# A two-helix minibinder against a Paenibacillus DUF4183 protein

The target was a DUF4183 domain-containing protein from Paenibacillus, possibly one domain of it, and the starting design was a 63-residue minibinder. All structures and binding outcomes here were computed from models of the two proteins together, not measured.

Target: MNDGNGVIRLIAKPWIIRIEHPCTASSATSSTVMPPQSCASIFPAPPPQPPPPEKDRILKVDTFQYVAICDGLKYEYTNAEAQPQYGSSDILNPLTVSYTNLFLNGMLQPLNVYKVETGLLTLNEVPVEGTPLTLQFVKIYHVEIS

Starting design: MRFSMEFILEFFREFEKFQEKNLKKAAKALPDLEGEELEKAFRELQQAEYEFFYEYYYKYLKS

Predicted structure:
Amino acid sequence: MNDGNGVIRLIAKPWIIRIEHPCTASSATSSTVMPPQSCASIFPAPPPQPPPPEKDRILKVDTFQYVAICDGLKYEYTNAEAQPQYGSSDILNPLTVSYTNLFLNGMLQPLNVYKVETGLLTLNEVPVEGTPLTLQFVKIYHVEIS
Amino acid sequence: MRFSMEFILEFFREFEKFQEKNLKKAAKALPDLEGEELEKAFRELQQAEYEFFYEYYYKYLKS
């Protein structure tokens, strides 16, 4: 199992209705030697540990694109409509990504005109036949190097 | 008017380059932000993506 290799912290948009999924911190102990403070003991106890050094925390941005060609008939798009010749992914679980962007004929759509579920994209209106459809998934997260 | 998929995907790659740069800049602050400050940072990020997209869209998709 390779999920003990780091802590993943998904950064989600505040206006997306989702349950925030905090990554479980790994038990890896990364100790940074703090300079001793021989100051008076009237200070509050120091934090248990300093935060990890900045370079132990790698920001990653992954994008995935579902690509389809509209048939002019349907409101619902599934993994069956994915166009592999354009490198299309499946329609991902929106709870595993930070946000989505829908493009119809290159035009970015407001969030209130579509809905995404695992394997299903539902549109409020039927696009014109032949319309290129791209649903982008953006995943923003930190990976701690153990 | 319908654009070719090749044109759409090329335009999309340009948008993703901007998107990645903008996200990386914002994300340097994100671990230290909570509540309202985090929401504000995301709104500024989204506003920048929106403005870049529509400025770029107008240039490429309307010409």

The binder laid two helices across the target's strands and adjoining loops. On the first helix, Phe12 and Phe15 rested against target Phe103, while Glu16 hydrogen-bonded to target Thr63, Gln65 and Gln136, and Gln19 to Gln136. On the second, Glu49 bonded to target Tyr99, and Phe53 and Tyr57 covered the target loop around Met107. The binder's N-terminal tail ran past target Asn105 and Pro132.

Each round made substitutions in the best design so far, called the reference.

## Round 1

Changing glutamate 49 to alanine was predicted to diminish binding. In the second helix, the glutamate had both leaned on target Tyr99 and hydrogen-bonded to it. Alanine is too short for that role and has no polar tip, which probably explains the result, although the variant could not be placed reliably on the target.

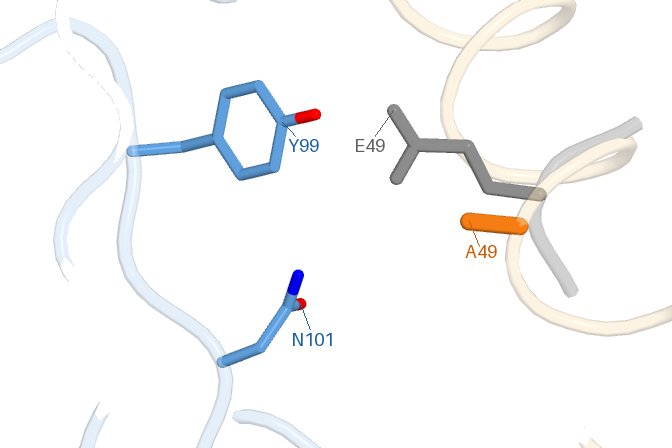
Glutamate 49 to alanine, overlaid on the earlier pose near target Tyr99 and Asn101, with the old side chain gray, the new one orange and target residues blue. Only one of the repeated predictions is pictured each time, with dashes for its possible hydrogen bonds; some don't hold up in repeat predictions, and the text doesn't count them.

## Round 2

Isoleucine 8 to glutamine, together with glutamate 49 to isoleucine, scored below the reference. Ile8, in the first helix, had nestled against target Asn105, Gly106 and Pro132. The new arrangement was uncertain, and since the side-chain bond to target Tyr99 was again impossible, the glutamine cannot be singled out.

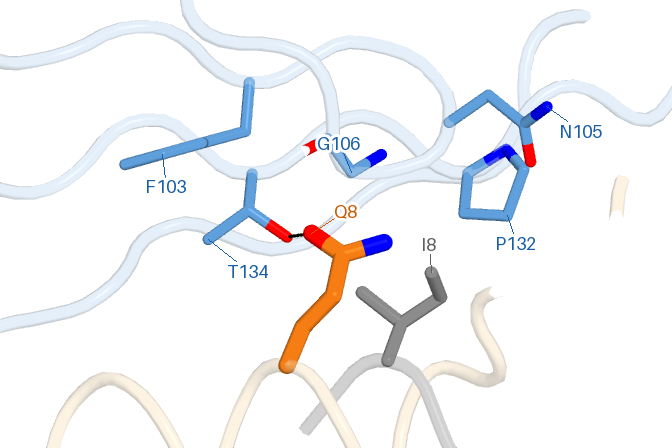
Isoleucine 8 to glutamine, beside target Asn105, Gly106 and Pro132.

## Round 3

With proline 31 to glutamate and glutamine 46 to phenylalanine, computed binding stayed level. At the end of the first helix, Glu31 replaced the proline's contact with target His142 by a hydrogen bond. Phe46 reached target Leu10, Lys13, Pro14 and Tyr99, where the glutamine had no lasting partner. The binder moved, however, and its Ile8, Phe12 and Tyr54 lost contacts, perhaps cancelling the gains.

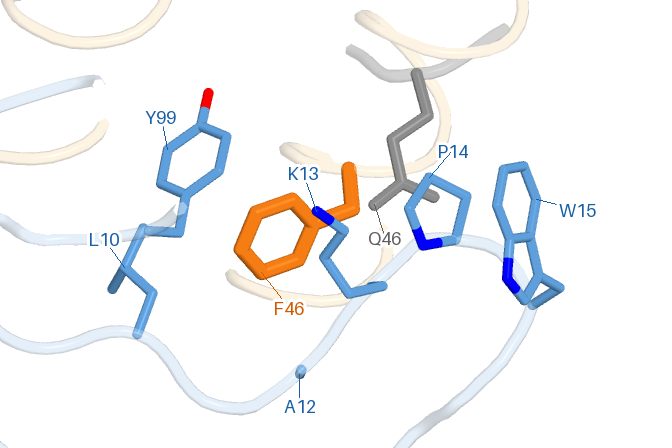
Glutamine 46 to phenylalanine, with target Leu10, Lys13, Pro14 and Tyr99.

## Round 4

A variant carrying glutamate 6 to leucine and lysine 24 to tyrosine was predicted to bind more weakly. Both original residues lay on the first helix, only grazing target Tyr86 and Leu59 respectively. Such faint contacts do not explain the decline, and the model offered no dependable placement.

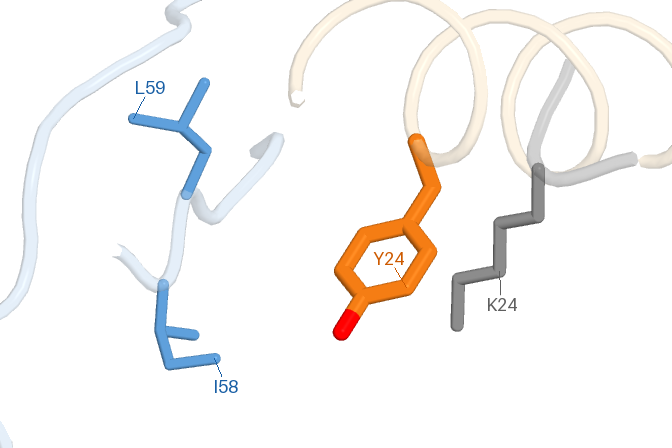
Lysine 24 to tyrosine, near target Ile58 and Leu59.

## Round 5

Computed binding went down when glutamine 19 was changed to asparagine. The glutamine had reached from the first helix to hydrogen-bond with target Gln136. Asparagine keeps the amide but is one carbon shorter, so reach probably matters here, though the variant's position remained unresolved.

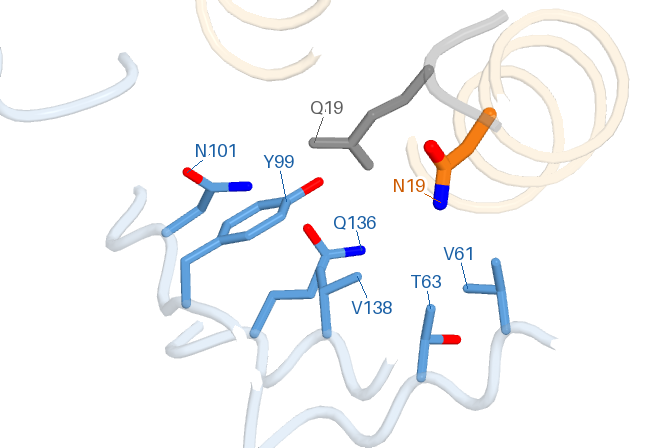
Glutamine 19 to asparagine, near target Thr63, Gln136 and Val138.

## Round 6

Arginine 2 to valine and glutamine 46 to asparagine left predicted binding essentially unchanged. The tail's arginine had lain against target Gly130 and Pro132, whereas valine merely brushed that region as the binder resettled. Asn46 picked up target Lys13. The arginine's charge therefore seemed dispensable.

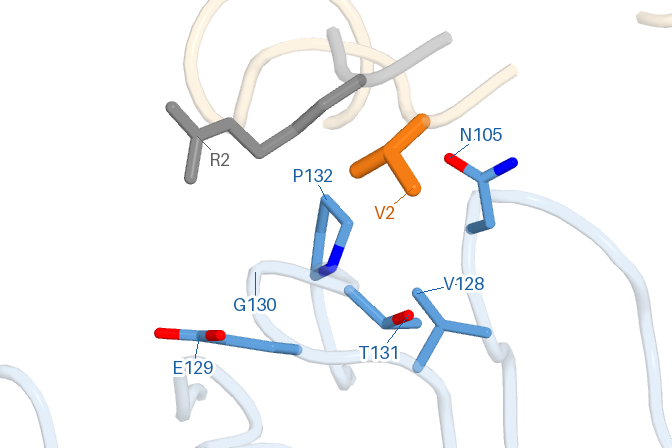
Arginine 2 to valine, beside target Asn105 and the stretch from Val128 to Pro132.

## Round 7

The combination of glutamate 6 to tyrosine, glutamine 19 to methionine and glutamate 49 to tyrosine scored below the reference. It replaced the residues that bonded to target Gln136 and Tyr99, along with one on the fringe of target Tyr86. No trustworthy complex emerged, and the cost cannot be divided among the substitutions.

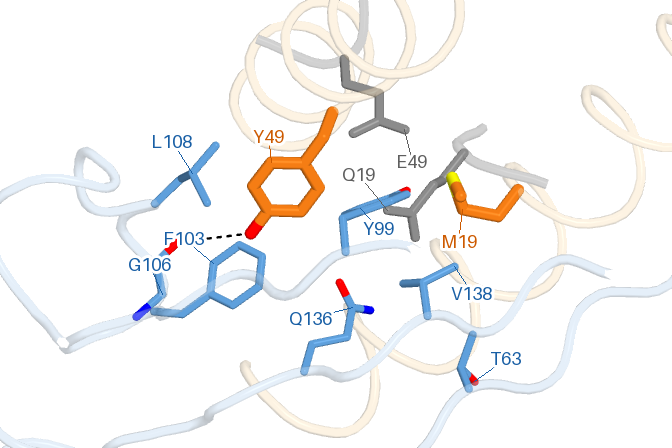
Glutamine 19 to methionine and glutamate 49 to tyrosine, with target Tyr99, Gln136 and Val138.

## Round 8

Phenylalanine 53 to asparagine was predicted to boost binding greatly. The ring had rested on target Phe103, Gly106, Met107 and Leu108. Asparagine kept the Leu108 contact and hydrogen-bonded to the backbone of Gly106 and Leu108. A loop can expose backbone groups that an aromatic ring covers without satisfying, and the small amide apparently supplied the missing partner.

The binder also repositioned: its Phe11 met target Phe103, and its Leu23 and Phe42 met target Tyr99, while Met5, Leu9 and Phe12 gave up contacts. This design became the reference.

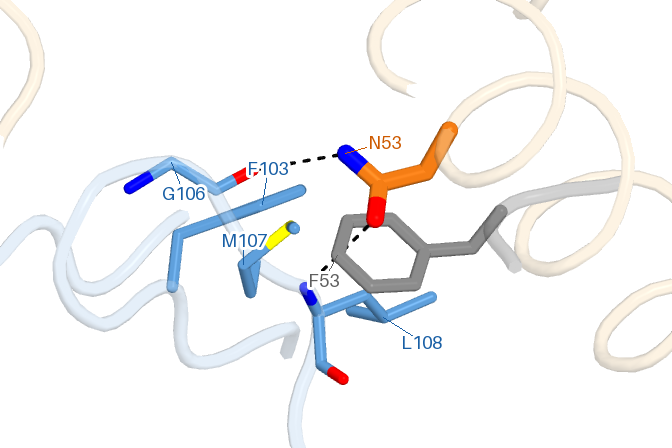
Phenylalanine 53 to asparagine, against target Phe103, Gly106, Met107 and Leu108.

## Round 9

Pairing arginine 2 to asparagine with asparagine 53 to isoleucine sent computed binding down. Asn2 hydrogen-bonded to the target backbone at Gly130, where the arginine had used Glu129. Ile53 touched target Phe103 and Leu108 but could not bond to the loop, and in the altered complex binder Tyr57 left target Met107. Position 53 was the likelier cause, though it was not changed alone.

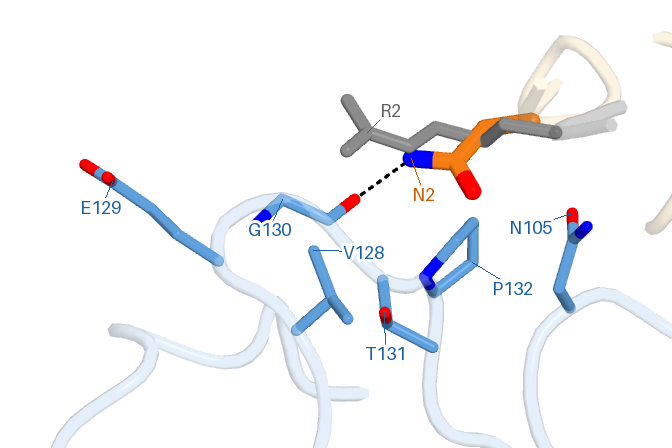
Arginine 2 to asparagine, near target Asn105, Glu129, Gly130 and Pro132.

## Round 10

Isoleucine 8 to threonine scored on a par with the reference. Threonine, also branched close to the backbone, kept the contacts with target Asn105, Gly106 and Pro132, suggesting that a smaller, more polar residue fits here. As the binder adjusted, its Met5 and Leu9 gained contacts while Glu16 and Leu23 lost some. The substitution was not retained.

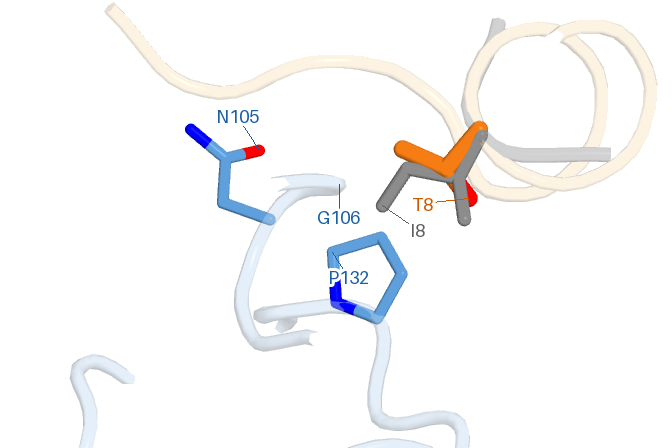
Isoleucine 8 to threonine, with the old binder overlaid on the new pose, beside target Asn105, Gly106 and Pro132.

## Round 11

With leucine 9 to asparagine and leucine 23 to isoleucine, the design was predicted to bind more tightly. Leu9 had only skimmed target Tyr86, and Asn9 had no steady partner. Ile23 stayed on the nonpolar patch of target Val61 and Ile140 but released Tyr99.

The gain may have come from the reseated second helix, where Phe42 reached target Ser98, and Gln46 met target Tyr99 and bonded to the Thr100 backbone. Neither substitution was tested alone, and both passed into the new reference.

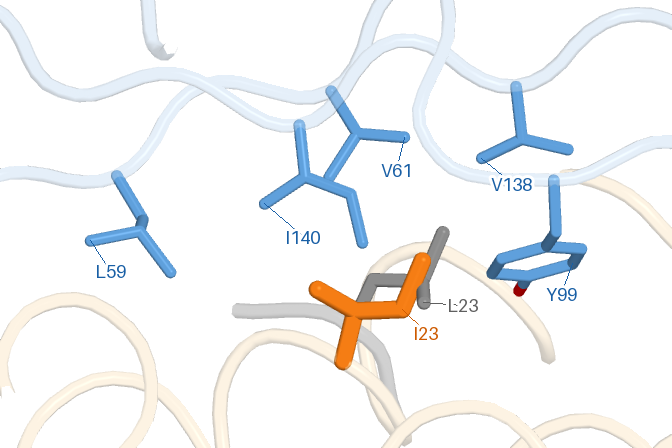
Leucine 23 to isoleucine, with the old binder overlaid on the new pose, near target Val61, Tyr99 and Ile140.

## Round 12

Leucine 33 to tyrosine, glutamate 39 to phenylalanine and asparagine 53 to glutamine were together predicted to diminish binding. Tyr33, between the helices, stayed clear of the target, and Phe39 just reached target Pro14. Gln53 still touched target Leu108 but lost the backbone bonds, plausibly because its amide sat too far out. Binder Phe42 and Gln46 also lost their newly gained contacts.

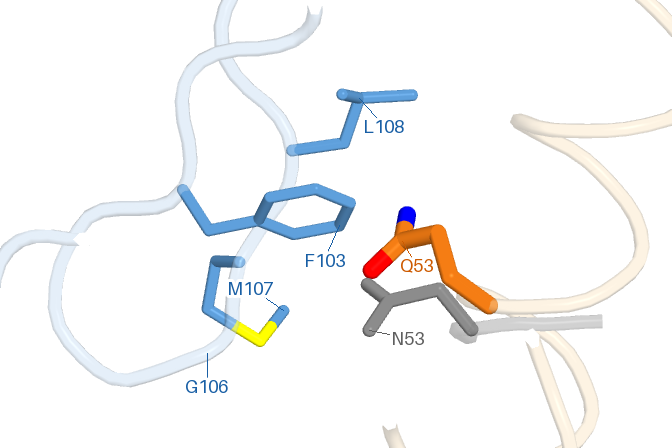
Asparagine 53 to glutamine, beside target Gly106, Met107 and Leu108.

## Round 13

Computed binding held steady with arginine 2 to leucine. The arginine's hydrogen bonds to the backbone of target Glu129 and Gly130 gave way to leucine contacts with target Asn105, Gly130 and Thr131, and binder Phe3 settled against Asn105. The exchange appeared even, and the reference was kept.

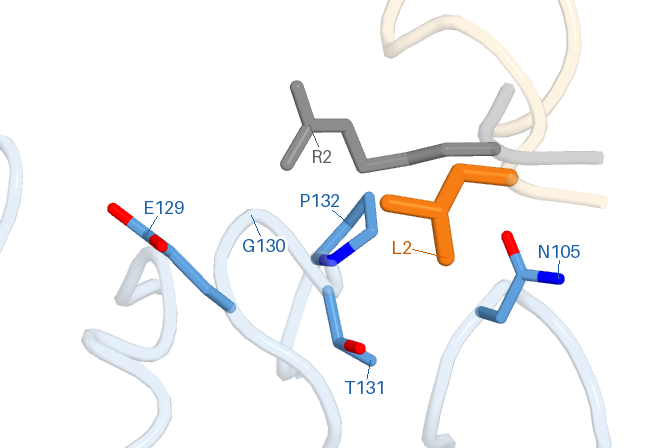
Arginine 2 to leucine, near target Asn105, Glu129, Gly130 and Thr131.

## Round 14

Glutamate 16 to serine, glutamine 19 to histidine and proline 31 to isoleucine scored far below the reference. Short Ser16 lost the hydrogen bonds to target Thr63 and Gln65, and His19 hovered near target Gln136 without bonding. Ile31 preserved the contact with target His142. The first helix's lost polar links were the probable cause, though the binder also moved and its Gln46 let go of target Tyr99 and Thr100.

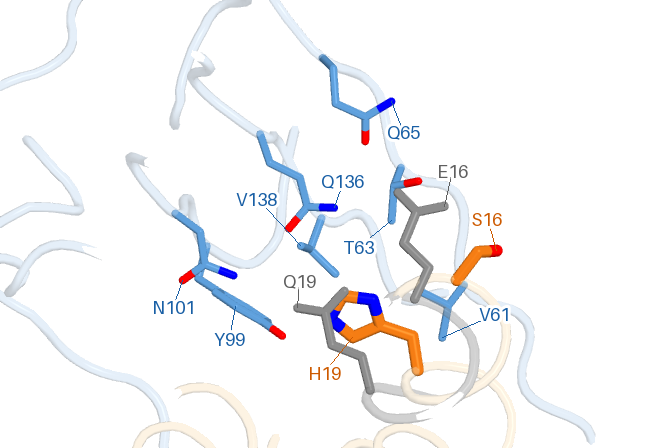
Glutamine 19 to histidine and glutamate 16 to serine, facing target Thr63, Gln65 and Gln136.

## Round 15

Computed binding went down sharply with phenylalanine 12 to glutamate, phenylalanine 15 to asparagine and glutamate 36 to aspartate. Both rings had pressed against target Phe103. Glu12 found a hydrogen bond to target Thr134, Asn15 made only glancing contacts, and position 36 lost a marginal touch with target Arg18. Polar groups probably could not replace the nonpolar cover over Phe103.

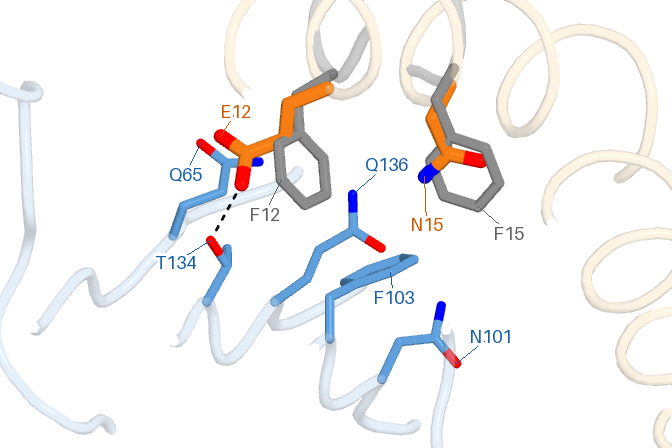
Phenylalanine 12 to glutamate and phenylalanine 15 to asparagine, around target Phe103, Thr134 and Gln136.

## Round 16

Phenylalanine 15 to serine, made alone, was predicted to weaken binding. Serine fell short of target Phe103, and neighboring binder Glu16 lost its bond to target Gln65. This supported the inference that the ring at position 15 contributes in its own right.

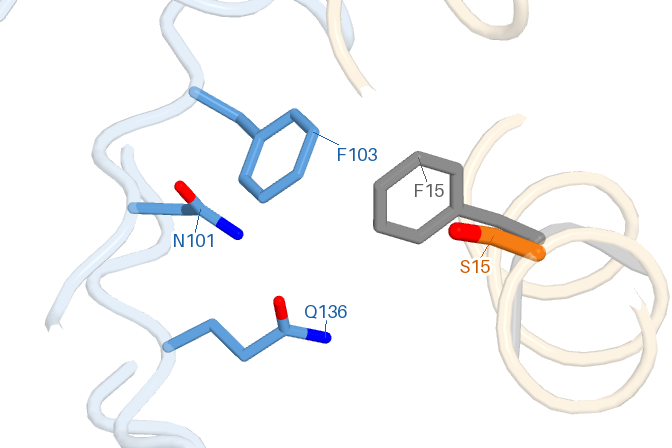
Phenylalanine 15 to serine, near target Asn101, Phe103 and Gln136.

## Round 17

Glutamate 49 to tryptophan was predicted to bind much more weakly. By now the glutamate hydrogen-bonded to both target Tyr99 and Asn101. Tryptophan kept contact with Tyr99 but made neither bond, and as the binder shifted, its Gln46 lost bonds to target Thr100 and Asn101. Like the earlier replacements here, it suggested that neither small nor bulky side chains stand in for the carboxylate.

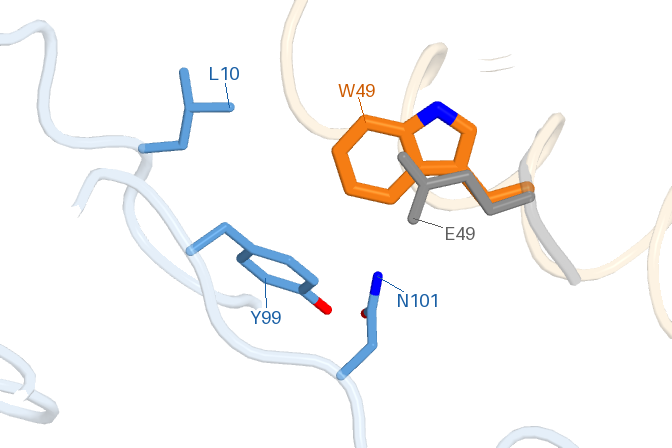
Glutamate 49 to tryptophan, with target Leu10, Tyr99 and Asn101.

## Round 18

Arginine 2 to leucine, phenylalanine 3 to leucine and tyrosine 57 to tryptophan together scored above the reference. Leu2 traded the arginine's hydrogen bonds for packing along target Gly130 and Thr131. Leu3 kept its backbone bond to target Asn105 and added close contact there. Trp57 covered target Gly106 and Met107 as tyrosine had, and also bonded to the Gly106 backbone, as an indole NH can.

Leu2 alone had been neutral, which points toward Leu3, Trp57 or the combination. All three entered the new reference.

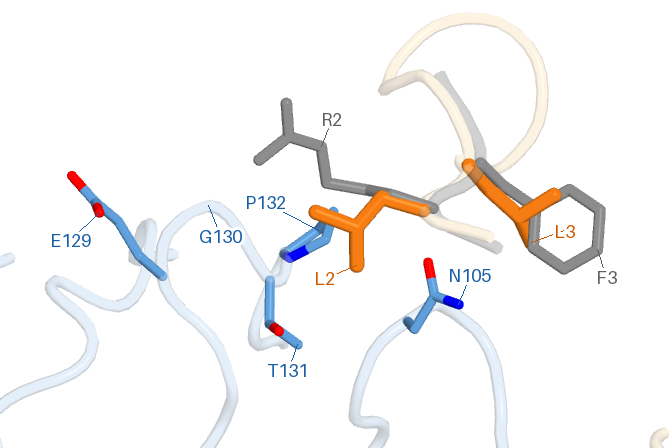
Arginine 2 to leucine and phenylalanine 3 to leucine, with the old binder overlaid on the new pose, near target Asn105, Gly130 and Thr131.

## Round 19

Glutamine 19 to methionine with leucine 45 to methionine lowered computed binding. Met19 lay against target Gln136 and Val138 without the hydrogen bond, and Met45 lost the leucine's light touch on target Tyr99 and Ile140. The binder slid, breaking its Glu16 bond to target Gln65 and its Asp32 salt bridge to target Arg57. The result again fit a preference for glutamine at position 19.

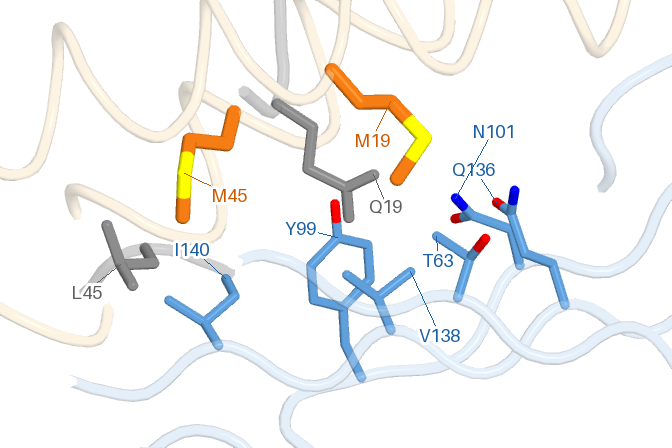
Glutamine 19 to methionine and leucine 45 to methionine, near target Tyr99, Gln136, Val138 and Ile140.

## The final design

The best design came from round 18 and carried Leu2, Leu3, Asn9, Ile23, Asn53 and Trp57. Its interface was modelled with confidence, and it was predicted to bind far more tightly than the start.

Final design: MLLSMEFINEFFREFEKFQEKNIKKAAKALPDLEGEELEKAFRELQQAEYEFNYEYWYKYLKS

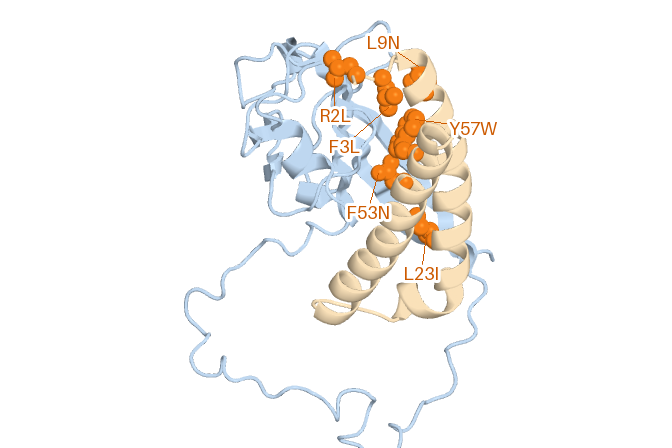
The final complex, with the target pale blue, the binder pale orange and side chains that differ from the start as orange spheres.

## What the target wants from a binder

The predictions favor polar side chains of the right length at specific sites. The clearest is asparagine at binder position 53, bonding to the backbone of target Gly106 and Leu108, which phenylalanine, isoleucine and glutamine did not do. They also favor Glu49 facing target Tyr99 and Asn101, and Gln19 facing target Gln136. Binder Glu16, opposite target Thr63 and Gln65, belongs to the same pattern but was never changed alone.

Nonpolar surface is favored over target Phe103, supplied by binder Phe15 with Phe11 and Phe12, and over target Val61 and Ile140, supplied by binder Ile23. Binder Trp57 offers the target's Gly106 loop both packing and a hydrogen bond, although its separate contribution is unknown. Binder positions 2, 8, 31 and 46 tolerated some variation.

The models argue against shrinking the binder's rings over target Phe103 into polar residues, changing the length of its bonded amides, or trading its well-placed hydrogen bonds at positions 19, 49 and 53 for hydrophobic bulk.